The target is a PD(D/E)XK endonuclease domain-containing protein from Alphaproteobacteria.

Target sequence: MLTKLSSLQSGTLGELLAVARLNSLGHAAYISPEGAPGHDVIVVVAGRSLSIEVKTRQFLNRASEITRWPVDMKTKGDADFFLFIELDLRSLAPTFYLLTNAQARETYKNHVGGGSCIPPQVRQRVAPNDFSALNA

Starting nanobody binder, numbered sequentially: EVQLVESGGGLVQPGGSLRLSCAASGGISSAYVMGWFRQAPGKEREFVAAILSIGGNTAYADSVKGRFTISADNSKNTAYLQMNSLKPEDTAVYYCAKASVVGPPDWGQGTLVTVSS

The predicted pose of the binder on its target:
């Protein structure tokens, strides 16, 4: 059983895994330079650079332990896509949910202390590990 | 099937240095993430460091940041962990892992690092 990662560590690891996955699917993808404004990952599709905001949450036993993906829609709400990652700490296997901007906003709820995208709503909108929206 | 072979473990005094290697065999045709984890006796396995093969982006556990450096040589399909300023609490079996884009990662057999005076 793995020790839980900090939110910074899990976020950074999620970005590495996202780029590796996108590259495995034949897309050129890059992590944005540290300090650059904008979003975590850039992917090139059909000659266009598209932005992806990546949000990673980890779990030890089951994915239902993840109750929120916190999202700052005020500063990050202009991303082309949102990529939500469920990271299984026992197997290190990621599960990816790729949402368009519109889909992500449909899952978004304001809360005291900040807004988040709600996992049951995210899972209802898209199949896990389905990146076909990049080609739409 | 990917096989991972760690090497470079050993006994070292506090303040010393070691360099671990993890050589991957098998077909690798795209970007991958290689990582290091460690497990001390009686403790849970913990994350140490990871690197993306393309671009060199890295992640580190707070307990090793500034002391350990992960790097990769893609022509050799090998990741390295340079461990400096070693402390007794760094004593553990160090495992390398290659993240699979689908399913669980591949794990190496582990290499023992002992930091003791």
């Amino acid at each position: 059983m793995l020790t839980k990662l900090s939110s910074l560590q899990s976020g950074t690891l999620g970005e590495l895994l996202a780029v590796a996955r996108l590259n495995s699917l034949g897309h050129a993808a890059y992590i944005s330079p540290e300090g650059a404004p904008g979003h975590d990952v850039i992917v090139v599709v059909a000659g266009r650079s598209l932005s992806i905001e990546v949000k990673t949450r980890q779990f030890l036993n089951r994915a239902s332990e993840i109750t929120r993906w916190p999202v700052d829609m005020k500063t990050k709400g202009d991303a082309d896509f949102f990529l939500f990652i469920e990271l299984d700490l026992r197997s290190l296997a990621p599960t990816f949910y790729l949402l368009t901007n519109a889909q992500a906003r449909e899952t978004y709820k304001n809360h005291v202390g900040g807004g988040s995208c709600i996992p049951p709503q995210v899972r209802q909108r898209v199949a896990p590990n389905d990146f076909s929206a990049l080609n739409a | 099937e990917v096989q991972l072979v760690e090497s470079g473990g050993g006994l070292v005094q506090p303040g010393g240095s070691l360099r671990l290697s993890c050589a991957a065999s098998g077909g690798i045709s795209s970007a991958y993430v290689m990582g290091w984890f460690r497990q001390a006796p009686g403790k849970e396995r913990e994350f140490v460091a990871a690197i993306l093969s393309i671009g060199g982006n890295t992640a580190y556990a707070d307990s090793v940041k500034g002391r350990f450096t992960i790097s990769a040589d893609n022509s050799k399909n090998t990741a390295y962990l340079q461990m400096n300023s070693l402390k007794p609490e760094d004593t553990a079996v160090y495992y390398c892992a290659k993240a699979s884009v689908v399913g669980p990662p591949d794990w190496g057999q582990g290499t023992l690092v002992t930091v003791s005076s």

All structures and binding outcomes here are computed predictions, not experimental measurements.

## Design 1

The binder's Ser30 grazes target Asn23 and Ser24, and its Ala31 rests against Asn23. Is serine 30 to glycine with alanine 31 to valine an upgrade?

Prediction: Yes, and this design becomes the baseline. Val31 keeps the contact with target Asn23, while Gly30 has no steady partner. The contacts do not explain the gain.

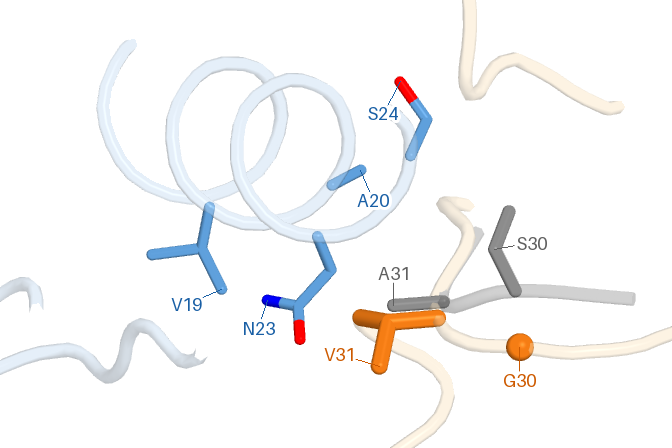
Alanine 31 to valine and serine 30 to glycine near target Asn23 and Ser24, with old side chains gray, new ones orange and target residues blue. Each close-up shows one of several predicted models, with close polar atoms joined by dashes; the text goes by what most predictions agree on, which may be fewer bonds.

## Design 2

The binder's Ala99 touches target Leu92. Does changing alanine 99 to leucine cost predicted affinity?

Prediction: No, it gains affinity, and Leu99 joins the baseline. It now meets target Leu17, probably filling hydrophobic space that alanine cannot reach. Binder Arg45 also gains backbone hydrogen bonds with target Met1 and Thr3.

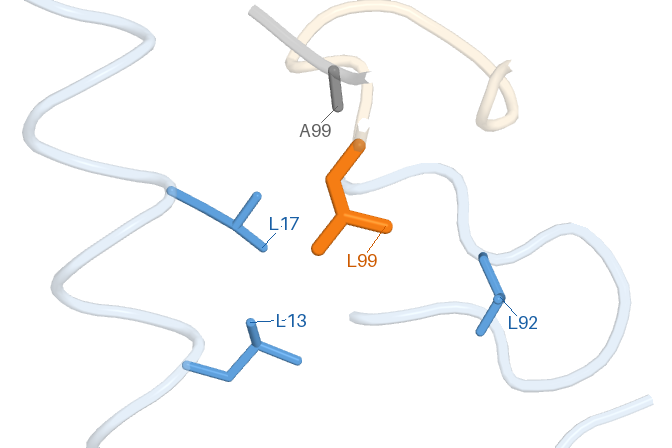
Alanine 99 to leucine among target Leu13, Leu17 and Leu92.

## Design 3

Binder Val33 sits against target Leu16 and Leu17, while Thr58 skims and Ala59 touches target Thr12. Do valine 33 to isoleucine, threonine 58 to asparagine and alanine 59 to tyrosine tighten modelled binding?

Prediction: No, binding is far weaker. Ile33 adds target Ala20 and Tyr59 adds target Gln9, but binder Asn57 leaves target Ile31 and Leu99 leaves target Leu17. The extra bulk may disturb neighboring packing.

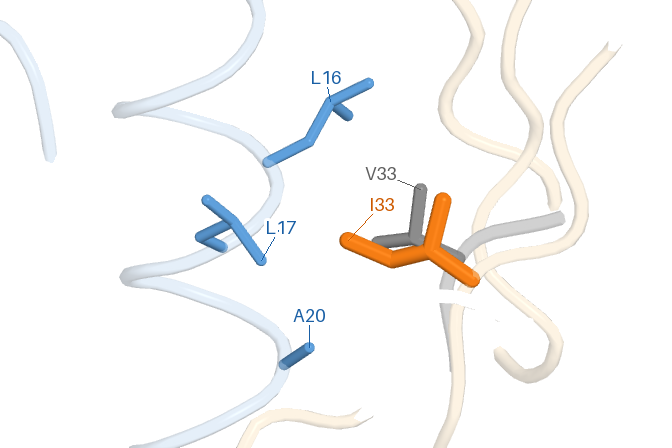
Valine 33 to isoleucine beside target Leu16, Leu17 and Ala20.

## Design 4

In the binder's CDR3, Gly103 brushes target Leu92 through Pro94, and Pro105 leans on target Leu92. Might glycine 103 to proline with proline 105 to glutamine weaken predicted binding?

Prediction: Yes, this is a weaker binder. Pro103 meets target Ala93 and Gln105 hydrogen-bonds to the backbone of target Leu92, but Leu99 loses target Leu17. Relocating a rigid proline may reshape the loop unfavorably.

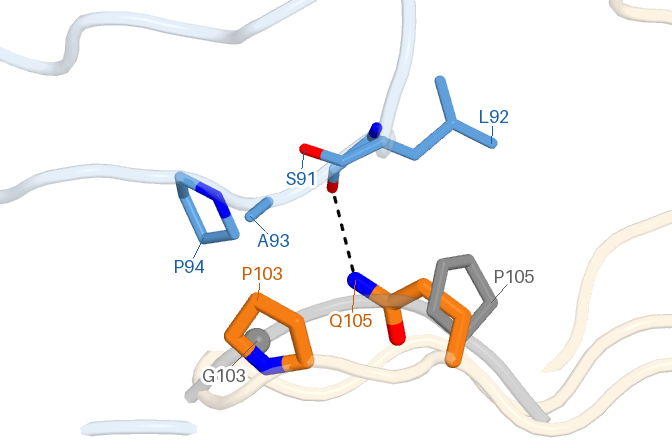
Proline 105 to glutamine and glycine 103 to proline along target Ser91 through Pro94.

## Design 5

Binder Ile51 grazes target Leu16, Leu52 touches target Val19, and Val101 contacts target Ala20 and Arg21. Assume isoleucine 51 to proline, leucine 52 to tyrosine and valine 101 to alanine are introduced. Is binding predicted to drop?

Prediction: Yes, steeply, and no reliable binding arrangement emerges. Proline may distort the strand leading into CDR2, or tyrosine may crowd the target helix.

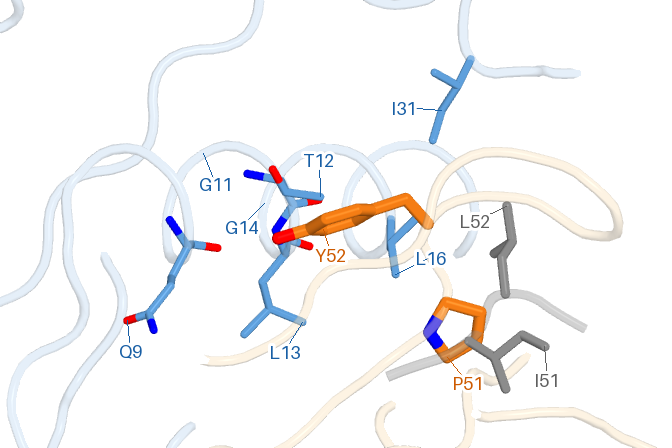
Leucine 52 to tyrosine and isoleucine 51 to proline, overlaid on the baseline pose near target Thr12, Leu13 and Leu16.

## Design 6

Binder Val31 contacts target Ala20 and Asn23, Ser100 skims target Pro94, and Pro105 rests on target Leu92. Are valine 31 to glycine, serine 100 to asparagine and proline 105 to alanine an upgrade?

Prediction: Yes, and all three enter the baseline. Gly31 and Asn100 touch the target only lightly, but backbone hydrogen bonds now join Ala105 to target Ser91 and binder Arg45 to target Lys4. Alanine has the backbone NH that proline lacks, which plausibly helps, though its effect is not isolated.

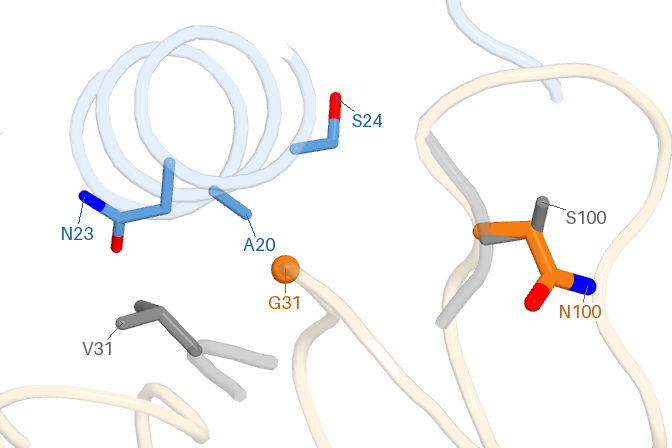
Valine 31 to glycine and serine 100 to asparagine, with target Ala20, Asn23 and Ser24.

## Design 7

Binder Ile54 lies against target Asn23, and Leu99 now against target Leu92. Does isoleucine 54 to methionine with leucine 99 to isoleucine lose predicted affinity?

Prediction: No, affinity is about the same, and the baseline stays. Both contacts survive, and Ile99 also reaches target Leu17. These positions seem to tolerate similar hydrophobic side chains.

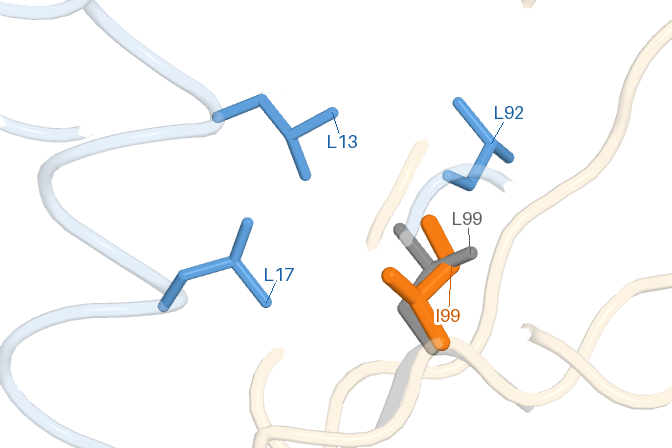
Leucine 99 to isoleucine among target Leu13, Leu17 and Leu92.

## Design 8

Binder Leu52 nestles against target Leu16, Val19 and Ala20, while Pro104 touches target Ser91 and Ala105 hydrogen-bonds to it. Do leucine 52 to phenylalanine, proline 104 to serine and alanine 105 to tyrosine give tighter computed binding?

Prediction: No, binding is much weaker, and the binder cannot be placed with confidence. The rings may be too bulky, or CDR3 may miss its stiffening proline.

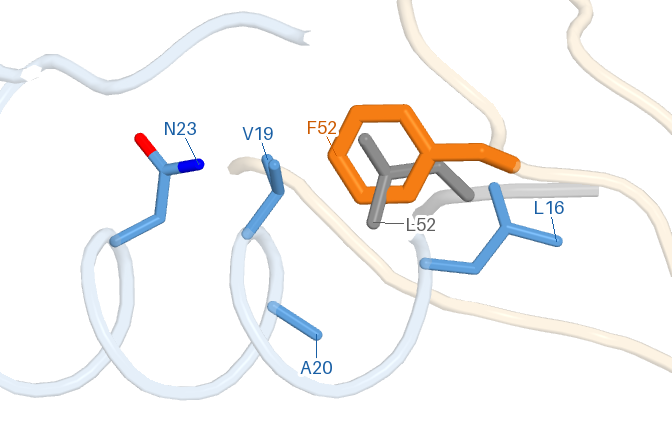
Leucine 52 to phenylalanine beside target Leu16, Val19 and Ala20.

## Design 9

Binder Ala50 brushes target Leu13 and Leu16, Leu52 spans target Leu16, Val19 and Ala20, and Ala59 touches target Thr12. Might alanine 50 to proline, leucine 52 to isoleucine and alanine 59 to methionine weaken modelled binding?

Prediction: Yes, they weaken it. Pro50 meets target Leu16 and Met59 extends to target Leu8 and Gln9, but Ile52 retains only target Leu16. Branching nearer the backbone may cover this helix less well.

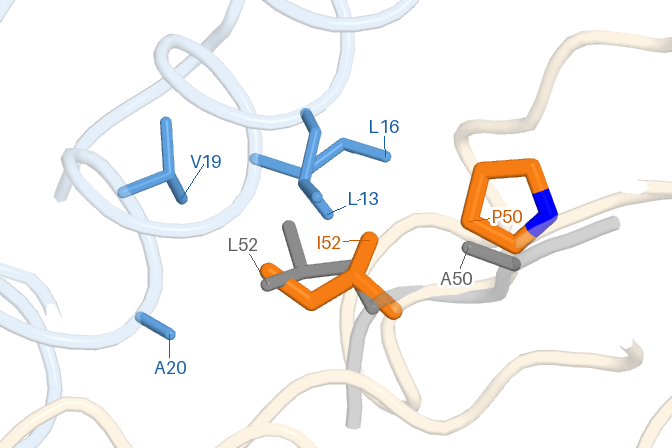
Leucine 52 to isoleucine and alanine 50 to proline facing target Leu13, Leu16, Val19 and Ala20.

## Design 10

Binder Ile54, Ala59 and Ala105 engage target Asn23, Thr12 and Ser91, respectively. Suppose we change isoleucine 54 to asparagine, alanine 59 to glutamate and alanine 105 to serine. Is binding expected to fall?

Prediction: Yes, sharply, leaving no trustworthy pose. All three are more polar, and burying glutamate's charge could be costly.

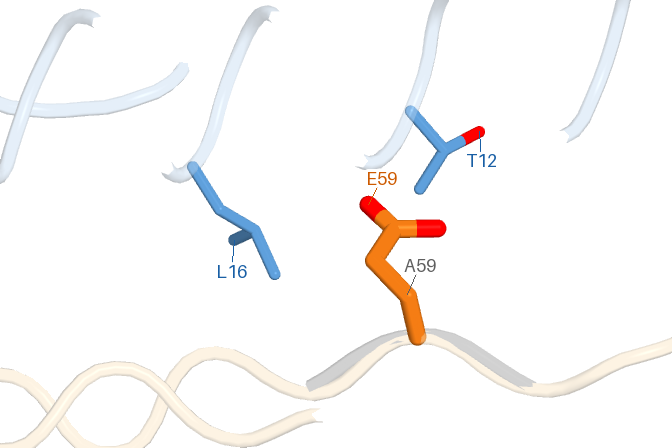
Alanine 59 to glutamate, overlaid on the baseline pose near target Thr12 and Leu16.

## Design 11

Binder Ala59 rests on target Thr12, and Gly103 skims target Ala93 and Pro94. Is alanine 59 to glutamine with glycine 103 to isoleucine an upgrade?

Prediction: No, it is a large downgrade. Gln59 adds a hydrogen bond to target Thr12, Ile103 hardly reaches target Ala93, and contacts with the target's N-terminus rearrange. One or both positions may need a small residue.

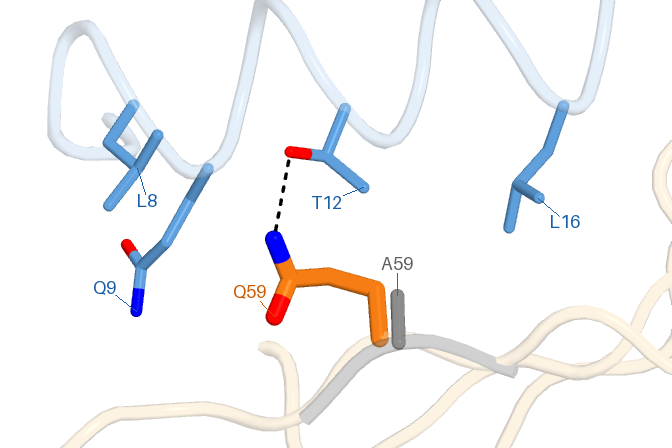
Alanine 59 to glutamine near target Leu8, Gln9 and Thr12.

## Design 12

Binder Val101 contacts target Ala20 and Arg21, and Pro104 touches target Ser91. Does valine 101 to leucine with proline 104 to histidine lose computed affinity?

Prediction: Yes, affinity is lost. Both positions keep their partners, so local contacts offer no clear reason. Farther away, binder Arg45 trades its backbone bond with target Lys4 for bonds with Met1 and Thr3.

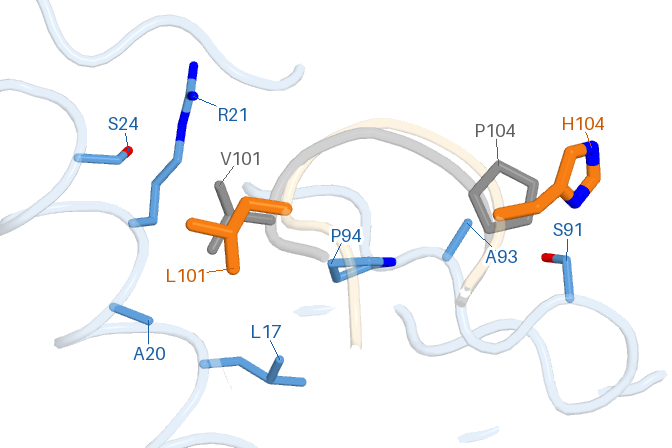
Valine 101 to leucine and proline 104 to histidine near target Ala20, Arg21 and Ser91.

## Design 13

Binder Val101 again starts against target Ala20 and Arg21. Does valine 101 to lysine alone tighten predicted binding?

Prediction: No, binding is far weaker. Lys101 keeps target Arg21 but loses Ala20. Placing a positive charge beside arginine while giving up compact hydrophobic packing is the likely cost.

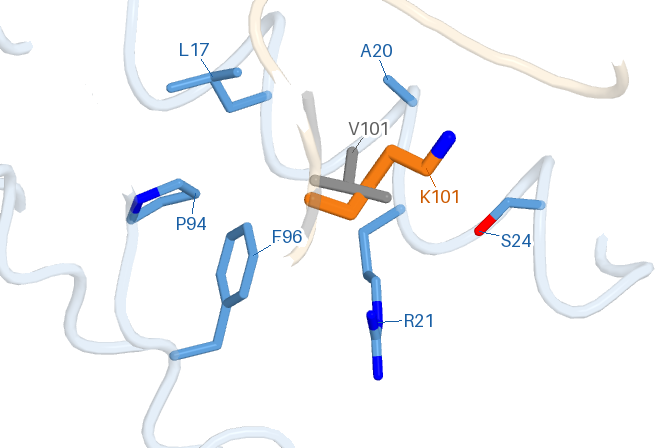
Valine 101 to lysine beside target Ala20 and Arg21.

## Design 14

Binder Leu52 covers target Leu16, Val19 and Ala20, and Pro104 meets target Ser91. Might leucine 52 to tryptophan with proline 104 to leucine weaken predicted binding?

Prediction: Yes, greatly. The binder shifts, leaving Trp52 just grazing target Asn23 and Leu104 without a steady partner, while binder Val33 loses target Leu17. Tryptophan is probably too large for leucine's place.

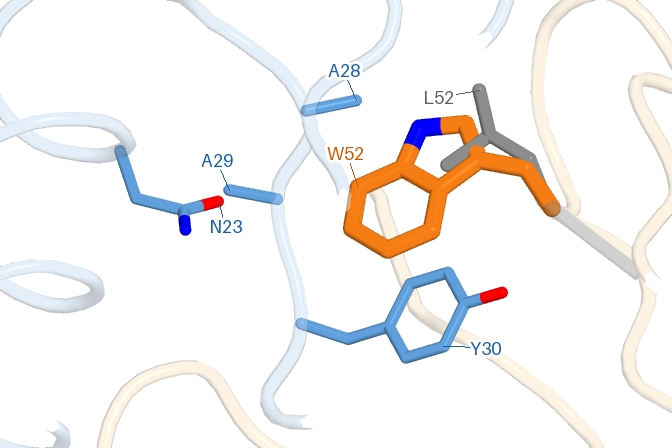
Leucine 52 to tryptophan near target Asn23 and Tyr30, with the baseline binder overlaid on the new pose.

## Design 15

Binder Tyr32 brushes target Ala20, Leu52 covers target Leu16, Val19 and Ala20, and Leu99 touches target Leu92. Assume tyrosine 32 to asparagine, leucine 52 to phenylalanine and leucine 99 to methionine. Is binding predicted to drop?

Prediction: Yes, heavily, and the pose is uncertain. Every design with a ring at binder position 52 fares badly, which suggests crowding, although each carries other substitutions.

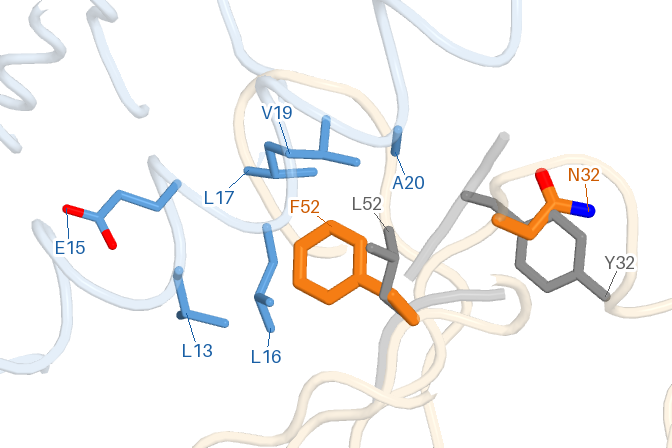
Leucine 52 to phenylalanine and tyrosine 32 to asparagine, overlaid on the baseline pose near target Leu16, Val19 and Ala20.

## Design 16

Binder Leu52 sits on the nonpolar patch of target Leu16, Val19 and Ala20. Is leucine 52 to lysine alone an upgrade?

Prediction: No, it is a downgrade. Lys52 keeps target Val19 and Ala20 and hydrogen-bonds to Asn23, but loses Leu16, and binder Ile54 leaves target Asn23. The polar bond apparently does not repay the lost packing.

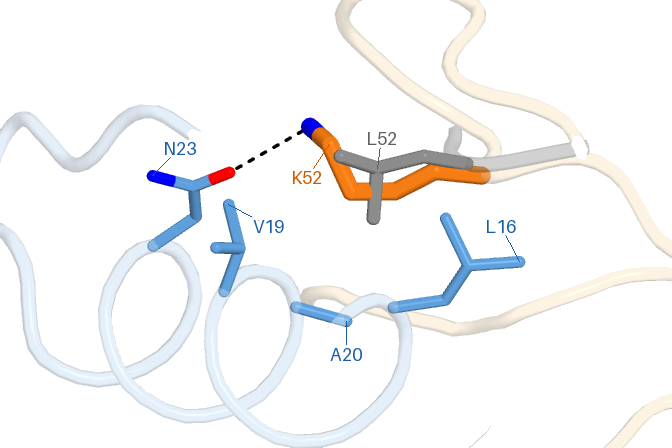
Leucine 52 to lysine beside target Leu16, Val19, Ala20 and Asn23.

## Design 17

Binder Ile54 contacts target Asn23, which Gly31 only skims, and Asn100 grazes target Leu17 and Pro94. Do glycine 31 to valine, isoleucine 54 to glycine and asparagine 100 to serine cost modelled affinity?

Prediction: Yes, affinity falls. Val31 regains target Ala20 and Asn23 and Ser100 stays peripheral, but Gly54 makes no lasting contact. Losing isoleucine's packing may be responsible, though the two reversions could contribute.

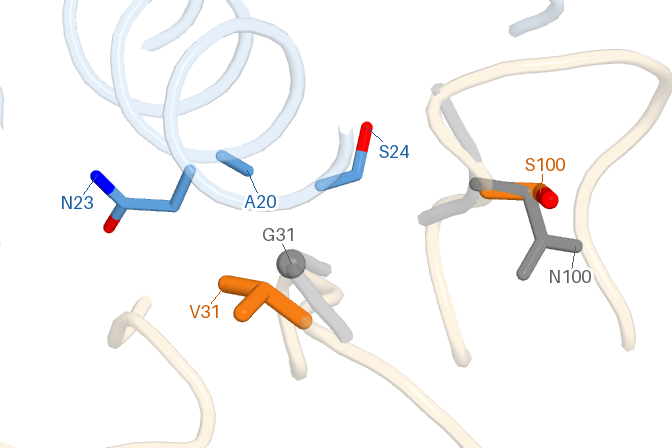
Glycine 31 to valine and asparagine 100 to serine, with target Ala20, Asn23 and Ser24.

## Design 18

Binder Asn57 rests on target Ile31, Ala50 brushes target Leu13 and Leu16, and Asn100 skims target Leu17 and Pro94. Do alanine 50 to glycine, asparagine 57 to serine and asparagine 100 to threonine tighten predicted binding?

Prediction: No, binding is weaker. Ser57 scarcely reaches target Ile31, and Gly50 and Thr100 make only glancing contact. The shorter residues may leave gaps.

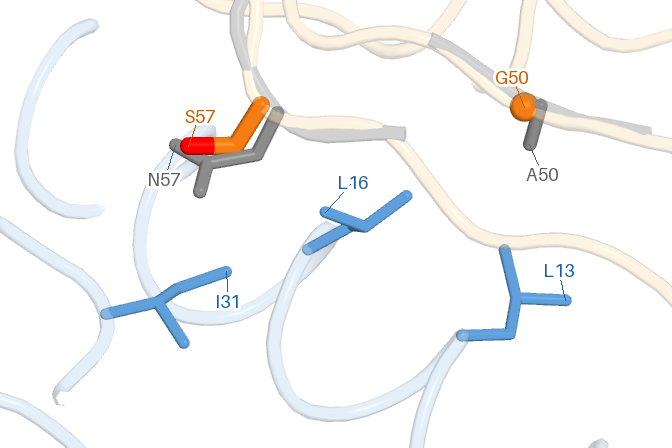
Asparagine 57 to serine and alanine 50 to glycine near target Leu13, Leu16 and Ile31.

## What the target wants

Design 6 is the best overall and is predicted to bind far better than the start. It carries serine 30 to glycine, alanine 31 to glycine, alanine 99 to leucine, serine 100 to asparagine and proline 105 to alanine.

Final sequence: EVQLVESGGGLVQPGGSLRLSCAASGGISGGYVMGWFRQAPGKEREFVAAILSIGGNTAYADSVKGRFTISADNSKNTAYLQMNSLKPEDTAVYYCAKLNVVGPADWGQGTLVTVSS

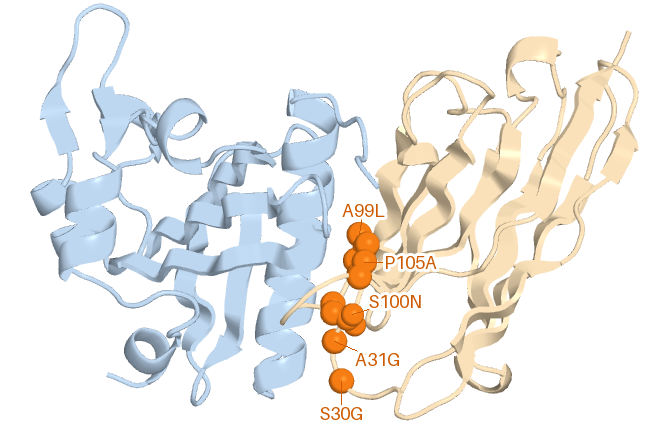
The final complex, with the target pale blue, the binder pale orange and side chains that differ from the start as orange spheres.

The predictions favor medium-sized aliphatic side chains against the target's helix: binder Val33 on Leu16 and Leu17, binder Leu52 on Leu16, Val19 and Ala20, and binder Val101 on Ala20 and Arg21. Isoleucine or methionine at binder position 54 covers target Asn23, while Asn57 meets target Ile31 and a small Ala59 fits target Thr12.

At the target's Ser91 and Leu92, they favor a binder with leucine or isoleucine at 99, proline at 104 and a backbone-bonding alanine at 105. The binder's framework, never substituted here, contributes too: Phe37 and Trp107 meet target Leu92, and Phe37, Arg45 and Phe47 hold the target's N-terminal stretch.

The predictions disfavor lysine at binder position 52 or 101. Less certainly, because these come with other substitutions, they disfavor rings at 52, larger residues at 59, and replacing Gly103 or Pro104. An added contact or hydrogen bond is no guarantee of better predicted binding, especially when existing packing is lost.